The starting design was a 63-residue minibinder whose two helices, joined by a loop, lay against a mostly helical face of a DUF3848 domain-containing protein from Eubacteriales.

Target sequence: MEKKDINMELSEKLEANYISFMKEWIKLEPLQLIEKAEEIAATKLVYEELKNGGYDAEHLEYLLRFKNPLEVARDKWIEENGSKMVHDEDMDHALWSIADKQDAELDYELDEACLPPEQGVRMC

Starting binder sequence: LSPEIQAKLNKFESYVLDYEEYMKRRKARRAANGEPPEEDDESSADLRFLLQLLKEKAAKLEQ

The two are predicted to dock like this:
């Protein structure tokens, strides 16, 4: 599988995830929306950082297994950095942690079309 | 608006401003390095839309 195809497919999934988040946010009541301000800001920043690329291809490929890789990466970012504004260096660590620990599969929905088959063929 | 809610609104606005400042610095760095310009300057338009929507919803609650 070419690495260019992986980056393109992840970018398309991230965009779909972000659009879906935006649709949910605009429906929220004012108090709910205000309470999500940090989540919204983190989601936007993580989306733009991942879209611009430059991160380890193996880590990005691991993210493809999730239906919402944006949510997975955003939540790890918040867990590691709290309310701190995002810098590029901190995103490397979050992606590494996700791919190394591989425990996000317990908490997040998997995209069966992107999972490796039992015989080791990987297709998204 | 309660002072707590106003503080959260102000913080959301500060996040938008910080993002825009980051993009401004990145654009300037790329130009100084002779790199091609990045795409459209409207990269924060969605955040600005959400901020405006939130201000309008909060103002409606006061009335």
């Amino acid at each position: 599988m070419e690495k260019k195809d992986i980056n393109m497919e992840l970018s398309e999934k991230l965009e779909a995830n972000y659009i879906s988040f935006m649709k949910e946010w605009i429906k929220l009541e004012p108090l709910q929306l205000i309470e999500k301000a940090e989540e919204i800001a983190a989601t936007k920043l993580v989306y733009e950082e991942l879209k611009n690329g430059g991160y380890d291809a193996e880590h990005l490929e691991y993210l493809l297994r999730f239906k919402n890789p944006l949510e997975v990466a955003r939540d790890k970012w918040i867990e590691e950095n709290g309310s701190k504004m995002v810098h590029d260096e901190d995103m490397d660590h979050a992606l590494w942690s996700i791919a190394d620990k591989q425990d996000a599969e317990l908490d997040y929905e998997l995209d069966e079309a992107c999972l490796p088959p039992e015989q080791g063929v990987r297709m998204c | 608006l309660s002072p707590e809610i106003q503080a959260k609104l102000n913080k959301f606005e500060s996040y938008v401003l910080d993002y825009e400042e980051y993009m401004k610095r990145r654009k300037a760095r790329r130009a100084a390095n002779g790199e091609p310009p990045e795409e459209d300057d409207e990269s924060s338009a969605d955040l600005r839309f959400l901020l405006q929507l939130l201000k309008e919803k909060a103002a409606k609650l006061e009335q």

The binder's first helix followed the target from Leu31 to Glu49, presenting the aromatic rings of its own Phe12, Tyr15, Tyr19 and Tyr22. On the second helix, binder Leu50, Leu53, Leu54 and Leu61 covered a hydrophobic patch that included target Met22, Trp25, Ile26, Pro30 and Ile34. Binder Asp46 formed a hydrogen bond with target Tyr18 and a salt bridge with target Lys44. All structures and outcomes here were computed, and none was measured.

## Candidate 1: Ala58 to Phe

Following the Ala58 to Phe substitution, predicted affinity increased greatly over that of the starting design. The alanine, on the second helix, had only grazed target Pro30, whereas the ring lay against target Pro30, Leu31 and Ile34. Binder Lys8 and Leu9 also gained contacts with target Glu35 and Ile34, respectively. The larger side chain probably covered hydrophobic surface that a methyl group could not reach. This became the working design.

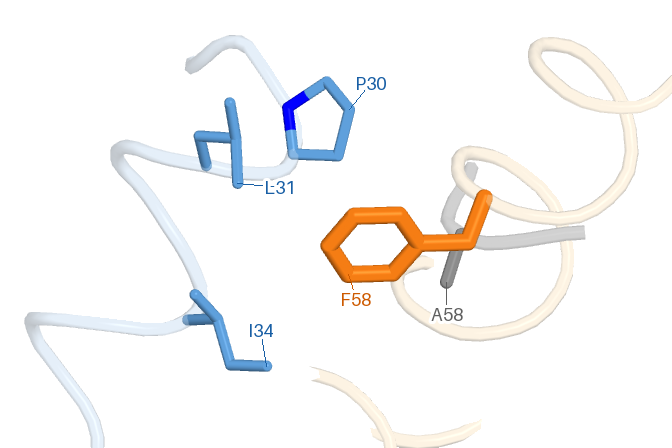
Ala58 to Phe, with the old side chain in gray, the new one in orange, and target Pro30, Leu31 and Ile34 in blue. Each close-up shows one of several predicted models, with close polar atoms joined by dashes; the text goes by what most predictions agree on, which may be fewer bonds.

## Candidate 2: Asp46 to Glu

The Asp46 to Glu variant was expected to bind more weakly than the working design. Glutamate kept the salt bridge to target Lys44 and still touched target Tyr18 and Met22, but it lost the hydrogen bond to Tyr18 and the packing against Lys44. The extra methylene presumably misplaced the carboxylate, so charge alone did not seem sufficient. Asp46 stayed.

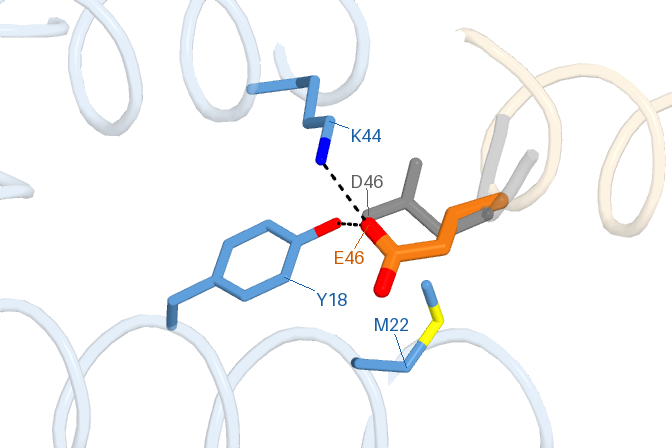
Asp46 to Glu beside target Tyr18, Met22 and Lys44.

## Candidate 3: Glu38 to Gln

The Glu38 to Gln variant's computed affinity was maintained. This binder loop residue only brushed target Asn52, with or without its charge. Elsewhere, binder Met23 reached target Glu48 and binder Arg25 hydrogen-bonded to the backbone of target Met85, while binder Arg26 left target Asn52. These shifts brought no net benefit, and the substitution was not kept.

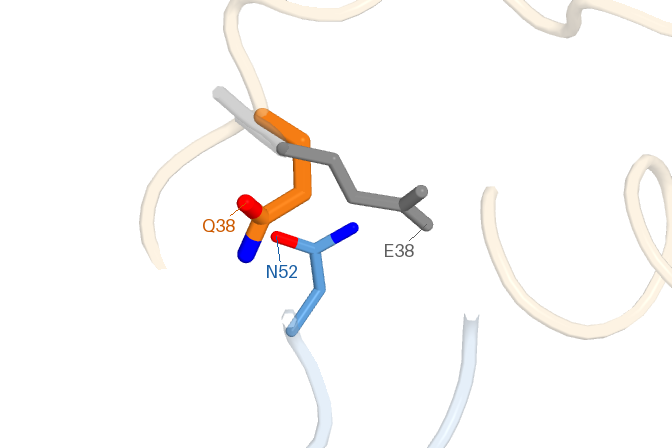
Glu38 to Gln near target Asn52.

## Candidate 4: Glu38 to Asn

With Glu38 to Asn introduced, modelled affinity held steady. The shorter amide made the same glancing contact with target Asn52, and binder Met23 again reached target Glu48. Neither length nor negative charge appeared to matter much here, and the binder kept Glu38.

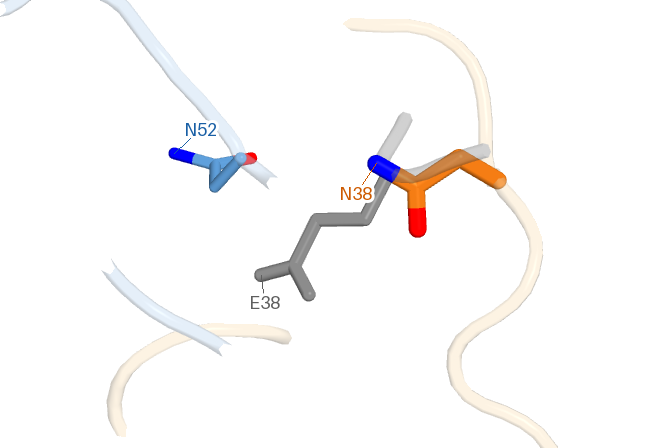
Glu38 to Asn near target Asn52.

## Candidate 5: Leu9 to Phe

Against the working design, the Leu9 to Phe variant was predicted to be about as good a binder. Both side chains reached from the first helix to target Ile34, and the ring found no additional partner. Leucine apparently supplied enough hydrophobic surface already and was retained.

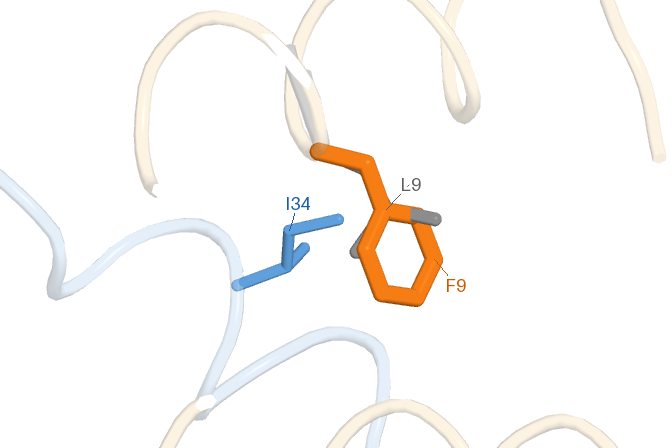
Leu9 to Phe beside target Ile34.

## Candidate 6: Lys57 to Arg

The calculations indicated that Lys57 to Arg was neutral toward complex formation. From the second helix, either residue lay against target Pro30 and hydrogen-bonded to the backbone of target Ile26 and Leu28. Both are long, positively charged donors suited to backbone carbonyls, which probably made them interchangeable. Lys57 remained.

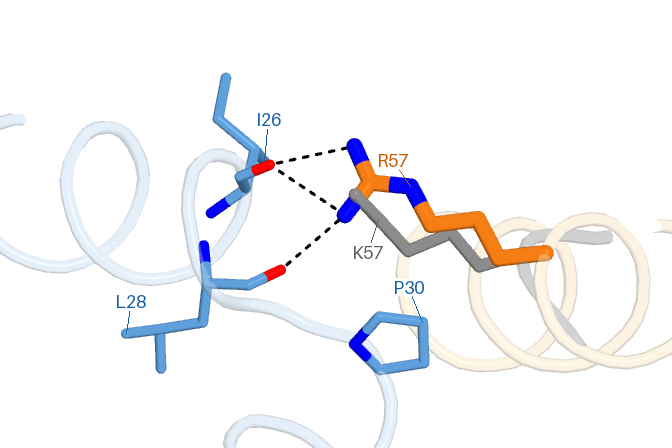
Lys57 to Arg with target Ile26, Leu28 and Pro30.

## Candidate 7: Asp46 to Ile

After the Asp46 to Ile substitution, predicted affinity decreased sharply relative to the working design. The variant could not be placed reliably on the target, so its contacts were unknown. Isoleucine can form neither the hydrogen bond to target Tyr18 nor the salt bridge to target Lys44. Since glutamate had kept the salt bridge and suffered less, both interactions probably contributed. Asp46 was retained.

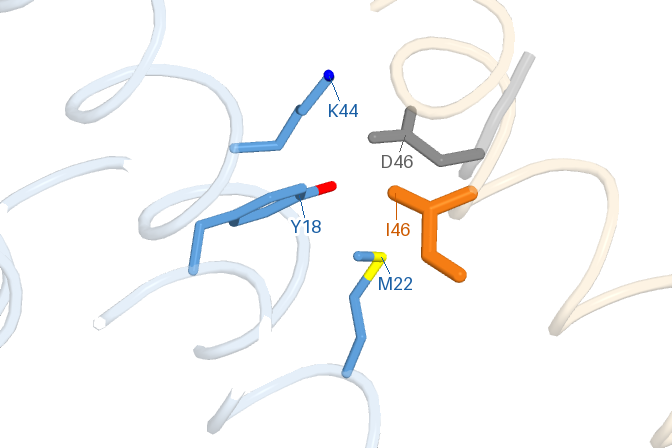
Asp46 to Ile with target Tyr18, Met22 and Lys44.

## Candidate 8: Leu47 to Lys

The Leu47 to Lys variant was expected to bind far more weakly than the working design. The leucine, on the second helix, had rested against target Lys44, and no dependable arrangement of the complex emerged with lysine. A positive charge here might repel Lys44 and disturb its salt bridge with binder Asp46, although that was only an inference from the earlier structure. Leu47 stayed.

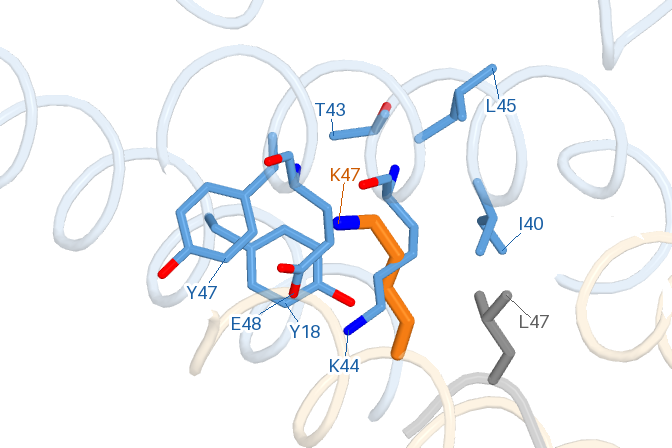
Leu47 to Lys, superimposed on the earlier design's pose, with target residues including Tyr18, Ile40, Lys44 and Glu48.

## Candidate 9: Arg30 to Ser

The Arg30 to Ser variant's modelled affinity was essentially unchanged. The arginine, late in the first helix, had just skimmed target Asn52, and serine made no consistent contact. There was apparently little to lose, and the working design stayed as it was.

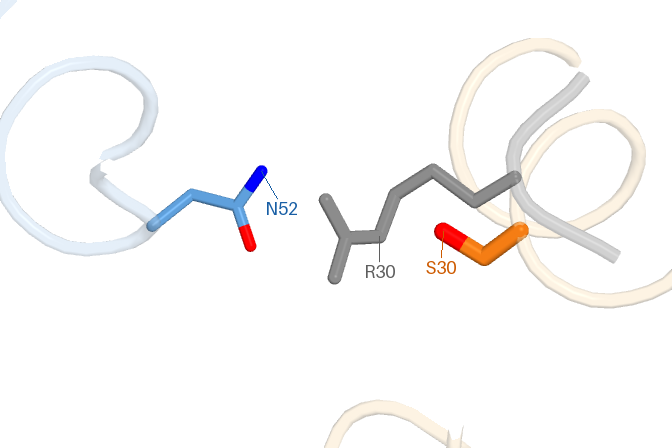
Arg30 to Ser near target Asn52.

## Candidate 10: Tyr15 to His

With Tyr15 to His in place, computed affinity held level. In the working design, the tyrosine touched target Ala37, Glu38, Ala41 and Met85, of which histidine kept Ala37 and Glu38. Binder Phe12 gained target Ile34, while binder Arg26 lost target Asn52. The smaller ring may have preserved the packing that mattered most, but it offered no advantage and was not adopted.

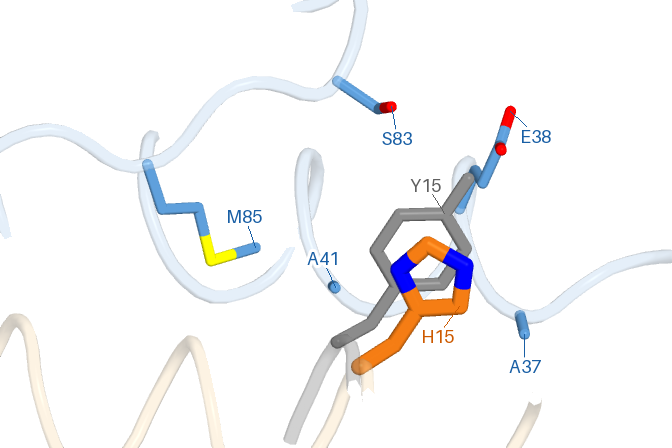
Tyr15 to His with target Ala37, Glu38, Ala41 and Met85.

## Candidate 11: Asp18 to Asn

Compared with the working design, the Asp18 to Asn variant was predicted to bind about equally well. This first-helix position faced a target loop, where a faint contact with Val86 gave way to an equally faint one with Met85. The charge seemed to contribute little, and Asp18 was left in place.

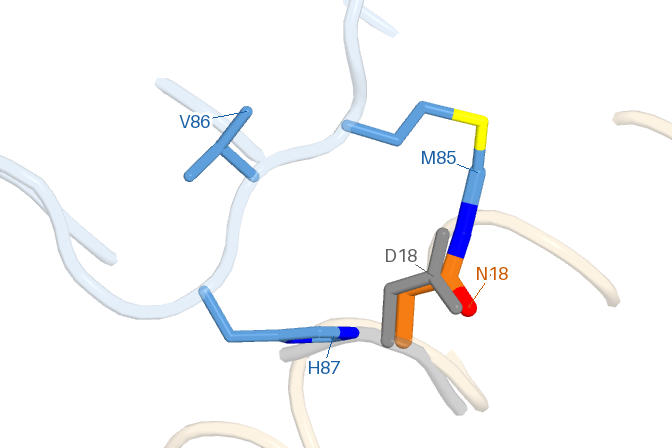
Asp18 to Asn near target Met85, Val86 and His87.

## Candidate 12: Leu61 to Lys

The calculations indicated that Leu61 to Lys disfavored complex formation. Near the end of the second helix, leucine had sat against target Pro30, which lysine scarcely reached. A new contact between binder Tyr19 and target Met85 did not make up the difference. The nonpolar proline ring probably preferred a hydrophobic neighbor to a flexible, charged one, and Leu61 stayed.

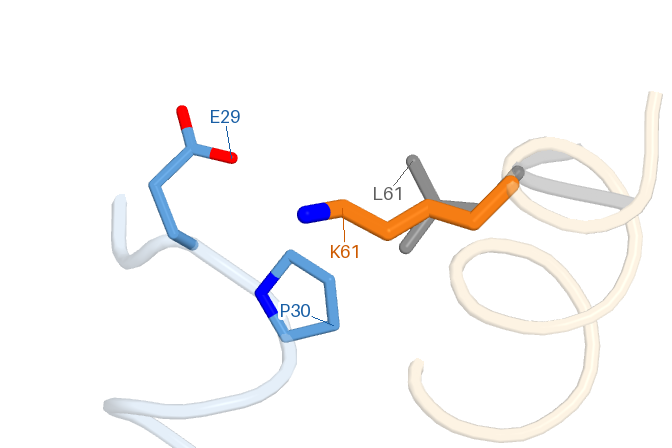
Leu61 to Lys beside target Glu29 and Pro30.

## Candidate 13: Arg29 to Lys

Following Arg29 to Lys, predicted affinity stayed near that of the working design. The first-helix arginine had only a marginal contact with target Asp88, and lysine had no lasting partner, although binder Asp18 now touched target Met85. The position appeared peripheral, and the substitution was not carried forward.

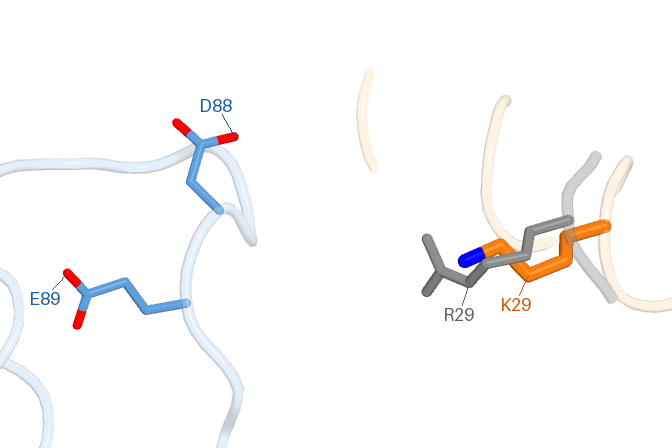
Arg29 to Lys near target Asp88 and Glu89.

## Candidate 14: Asp18 to Val

The Asp18 to Val variant was expected to bind on par with the working design. Valine settled against target Met85, and binder Tyr19 reached target Glu48. On the binder's second helix, however, Asp46 and Leu61 lost their packing against target Lys44 and Pro30, respectively, and Lys57 lost its hydrogen bond to target Ile26. Gains and losses may have cancelled, or position 18 may simply have mattered little, as asparagine had suggested. Asp18 remained.

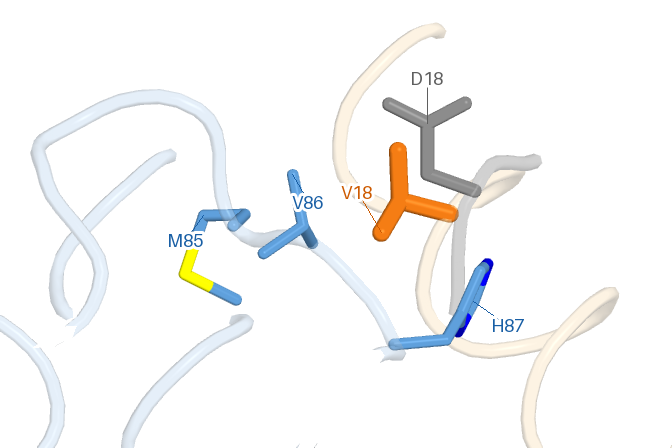
Asp18 to Val near target Met85, Val86 and His87.

## Candidate 15: Tyr19 to Phe

The Tyr19 to Phe variant's computed affinity increased. The tyrosine had lain against target Lys44 and Leu45, and phenylalanine kept these contacts while adding target Glu48. Binder Arg26 switched its salt bridge from target Glu49 to Glu48, binder Phe12 gained target Ile34, and binder Lys8 lost its packing against target Glu35. Removing the hydroxyl may have let the ring fit better against the aliphatic parts of the target side chains, though the other shifts could also have contributed. Phe19 joined Phe58 in the working design.

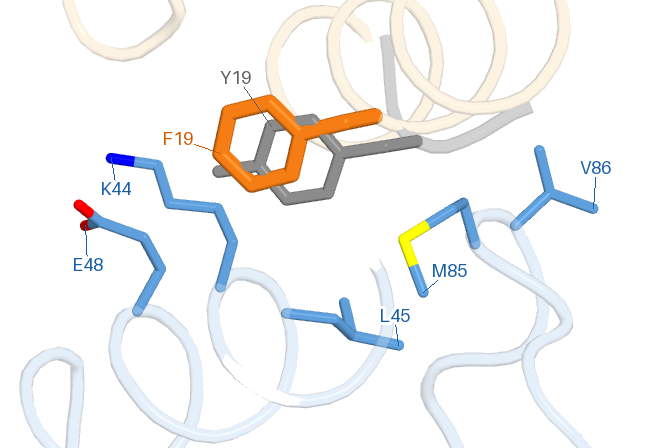
Tyr19 to Phe with target Lys44, Leu45, Glu48, Met85 and Val86.

## Candidate 16: Arg25 to Val

With Arg25 to Val introduced into the new working design, modelled affinity held steady. Neither side chain at this first-helix position engaged the target consistently, which probably explained why such different chemistry had so little effect. Arg25 was kept.

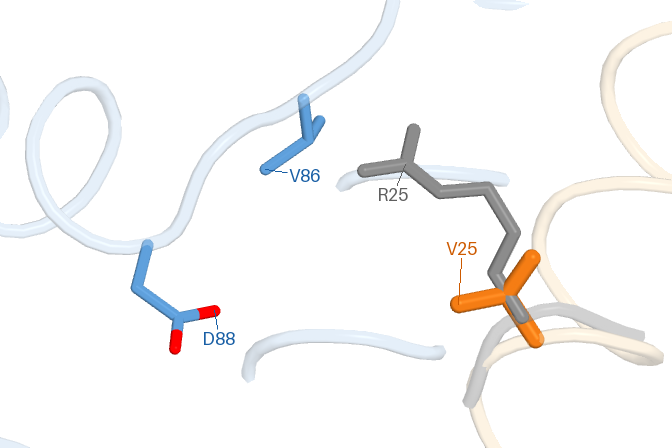
Arg25 to Val with target Val86 and Asp88.

## Candidate 17: Leu54 to Ala

Versus the working design, the Leu54 to Ala variant was predicted to be a comparable binder. The second-helix leucine had touched target Pro30, Leu33 and Ile34, while alanine reached only Leu33. Binder Phe12 also lost target Ile40, and binder Phe58 lost target Leu31. The contacts did not explain why these losses were tolerated. Leu54 was retained.

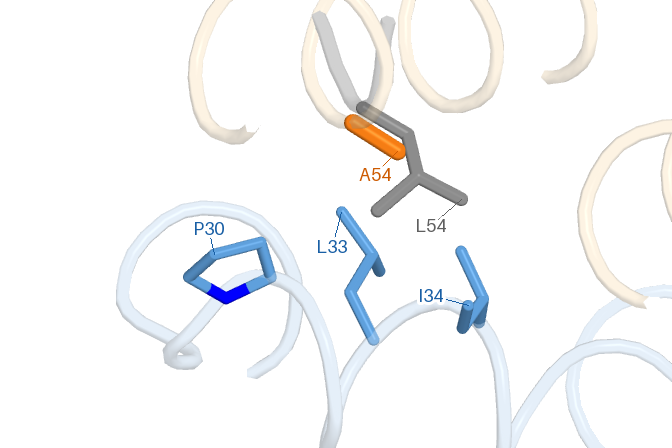
Leu54 to Ala beside target Pro30, Leu33 and Ile34.

## The final design and the target's preferences

The best design carried Ala58 to Phe and Tyr19 to Phe. It was predicted to bind far better than the start, with a confidently modelled interface.

Final binder sequence: LSPEIQAKLNKFESYVLDFEEYMKRRKARRAANGEPPEEDDESSADLRFLLQLLKEKFAKLEQ

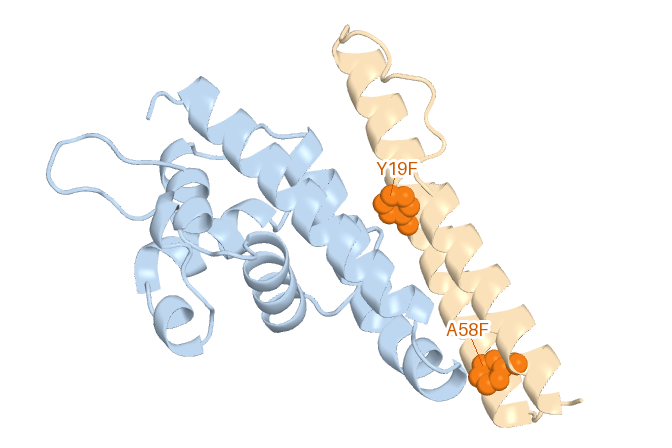
The final complex, with the target in pale blue, the binder in pale orange, and binder Phe19 and Phe58 as orange spheres.

The predictions favored hydrophobic coverage of target Pro30, Leu31 and Ile34, with a large ring at binder position 58 and leucine at 61. Around target Lys44, they favored aspartate at binder position 46, where it also hydrogen-bonded to target Tyr18, along with leucine at 47 and phenylalanine over tyrosine at 19. Binder Phe12, Tyr22, Leu50 and Leu53 also lined the interface, but their importance was not tested.

Among the binder's other contact positions, 57 accepted lysine or arginine, 9 leucine or phenylalanine, 15 tyrosine or histidine, and 54 leucine or alanine. The substitutions tried at peripheral positions 18, 25, 29, 30 and 38 made little predicted difference. The predictions argued against lysine in place of binder Leu47 or Leu61, and against lengthening binder Asp46 or making it hydrophobic.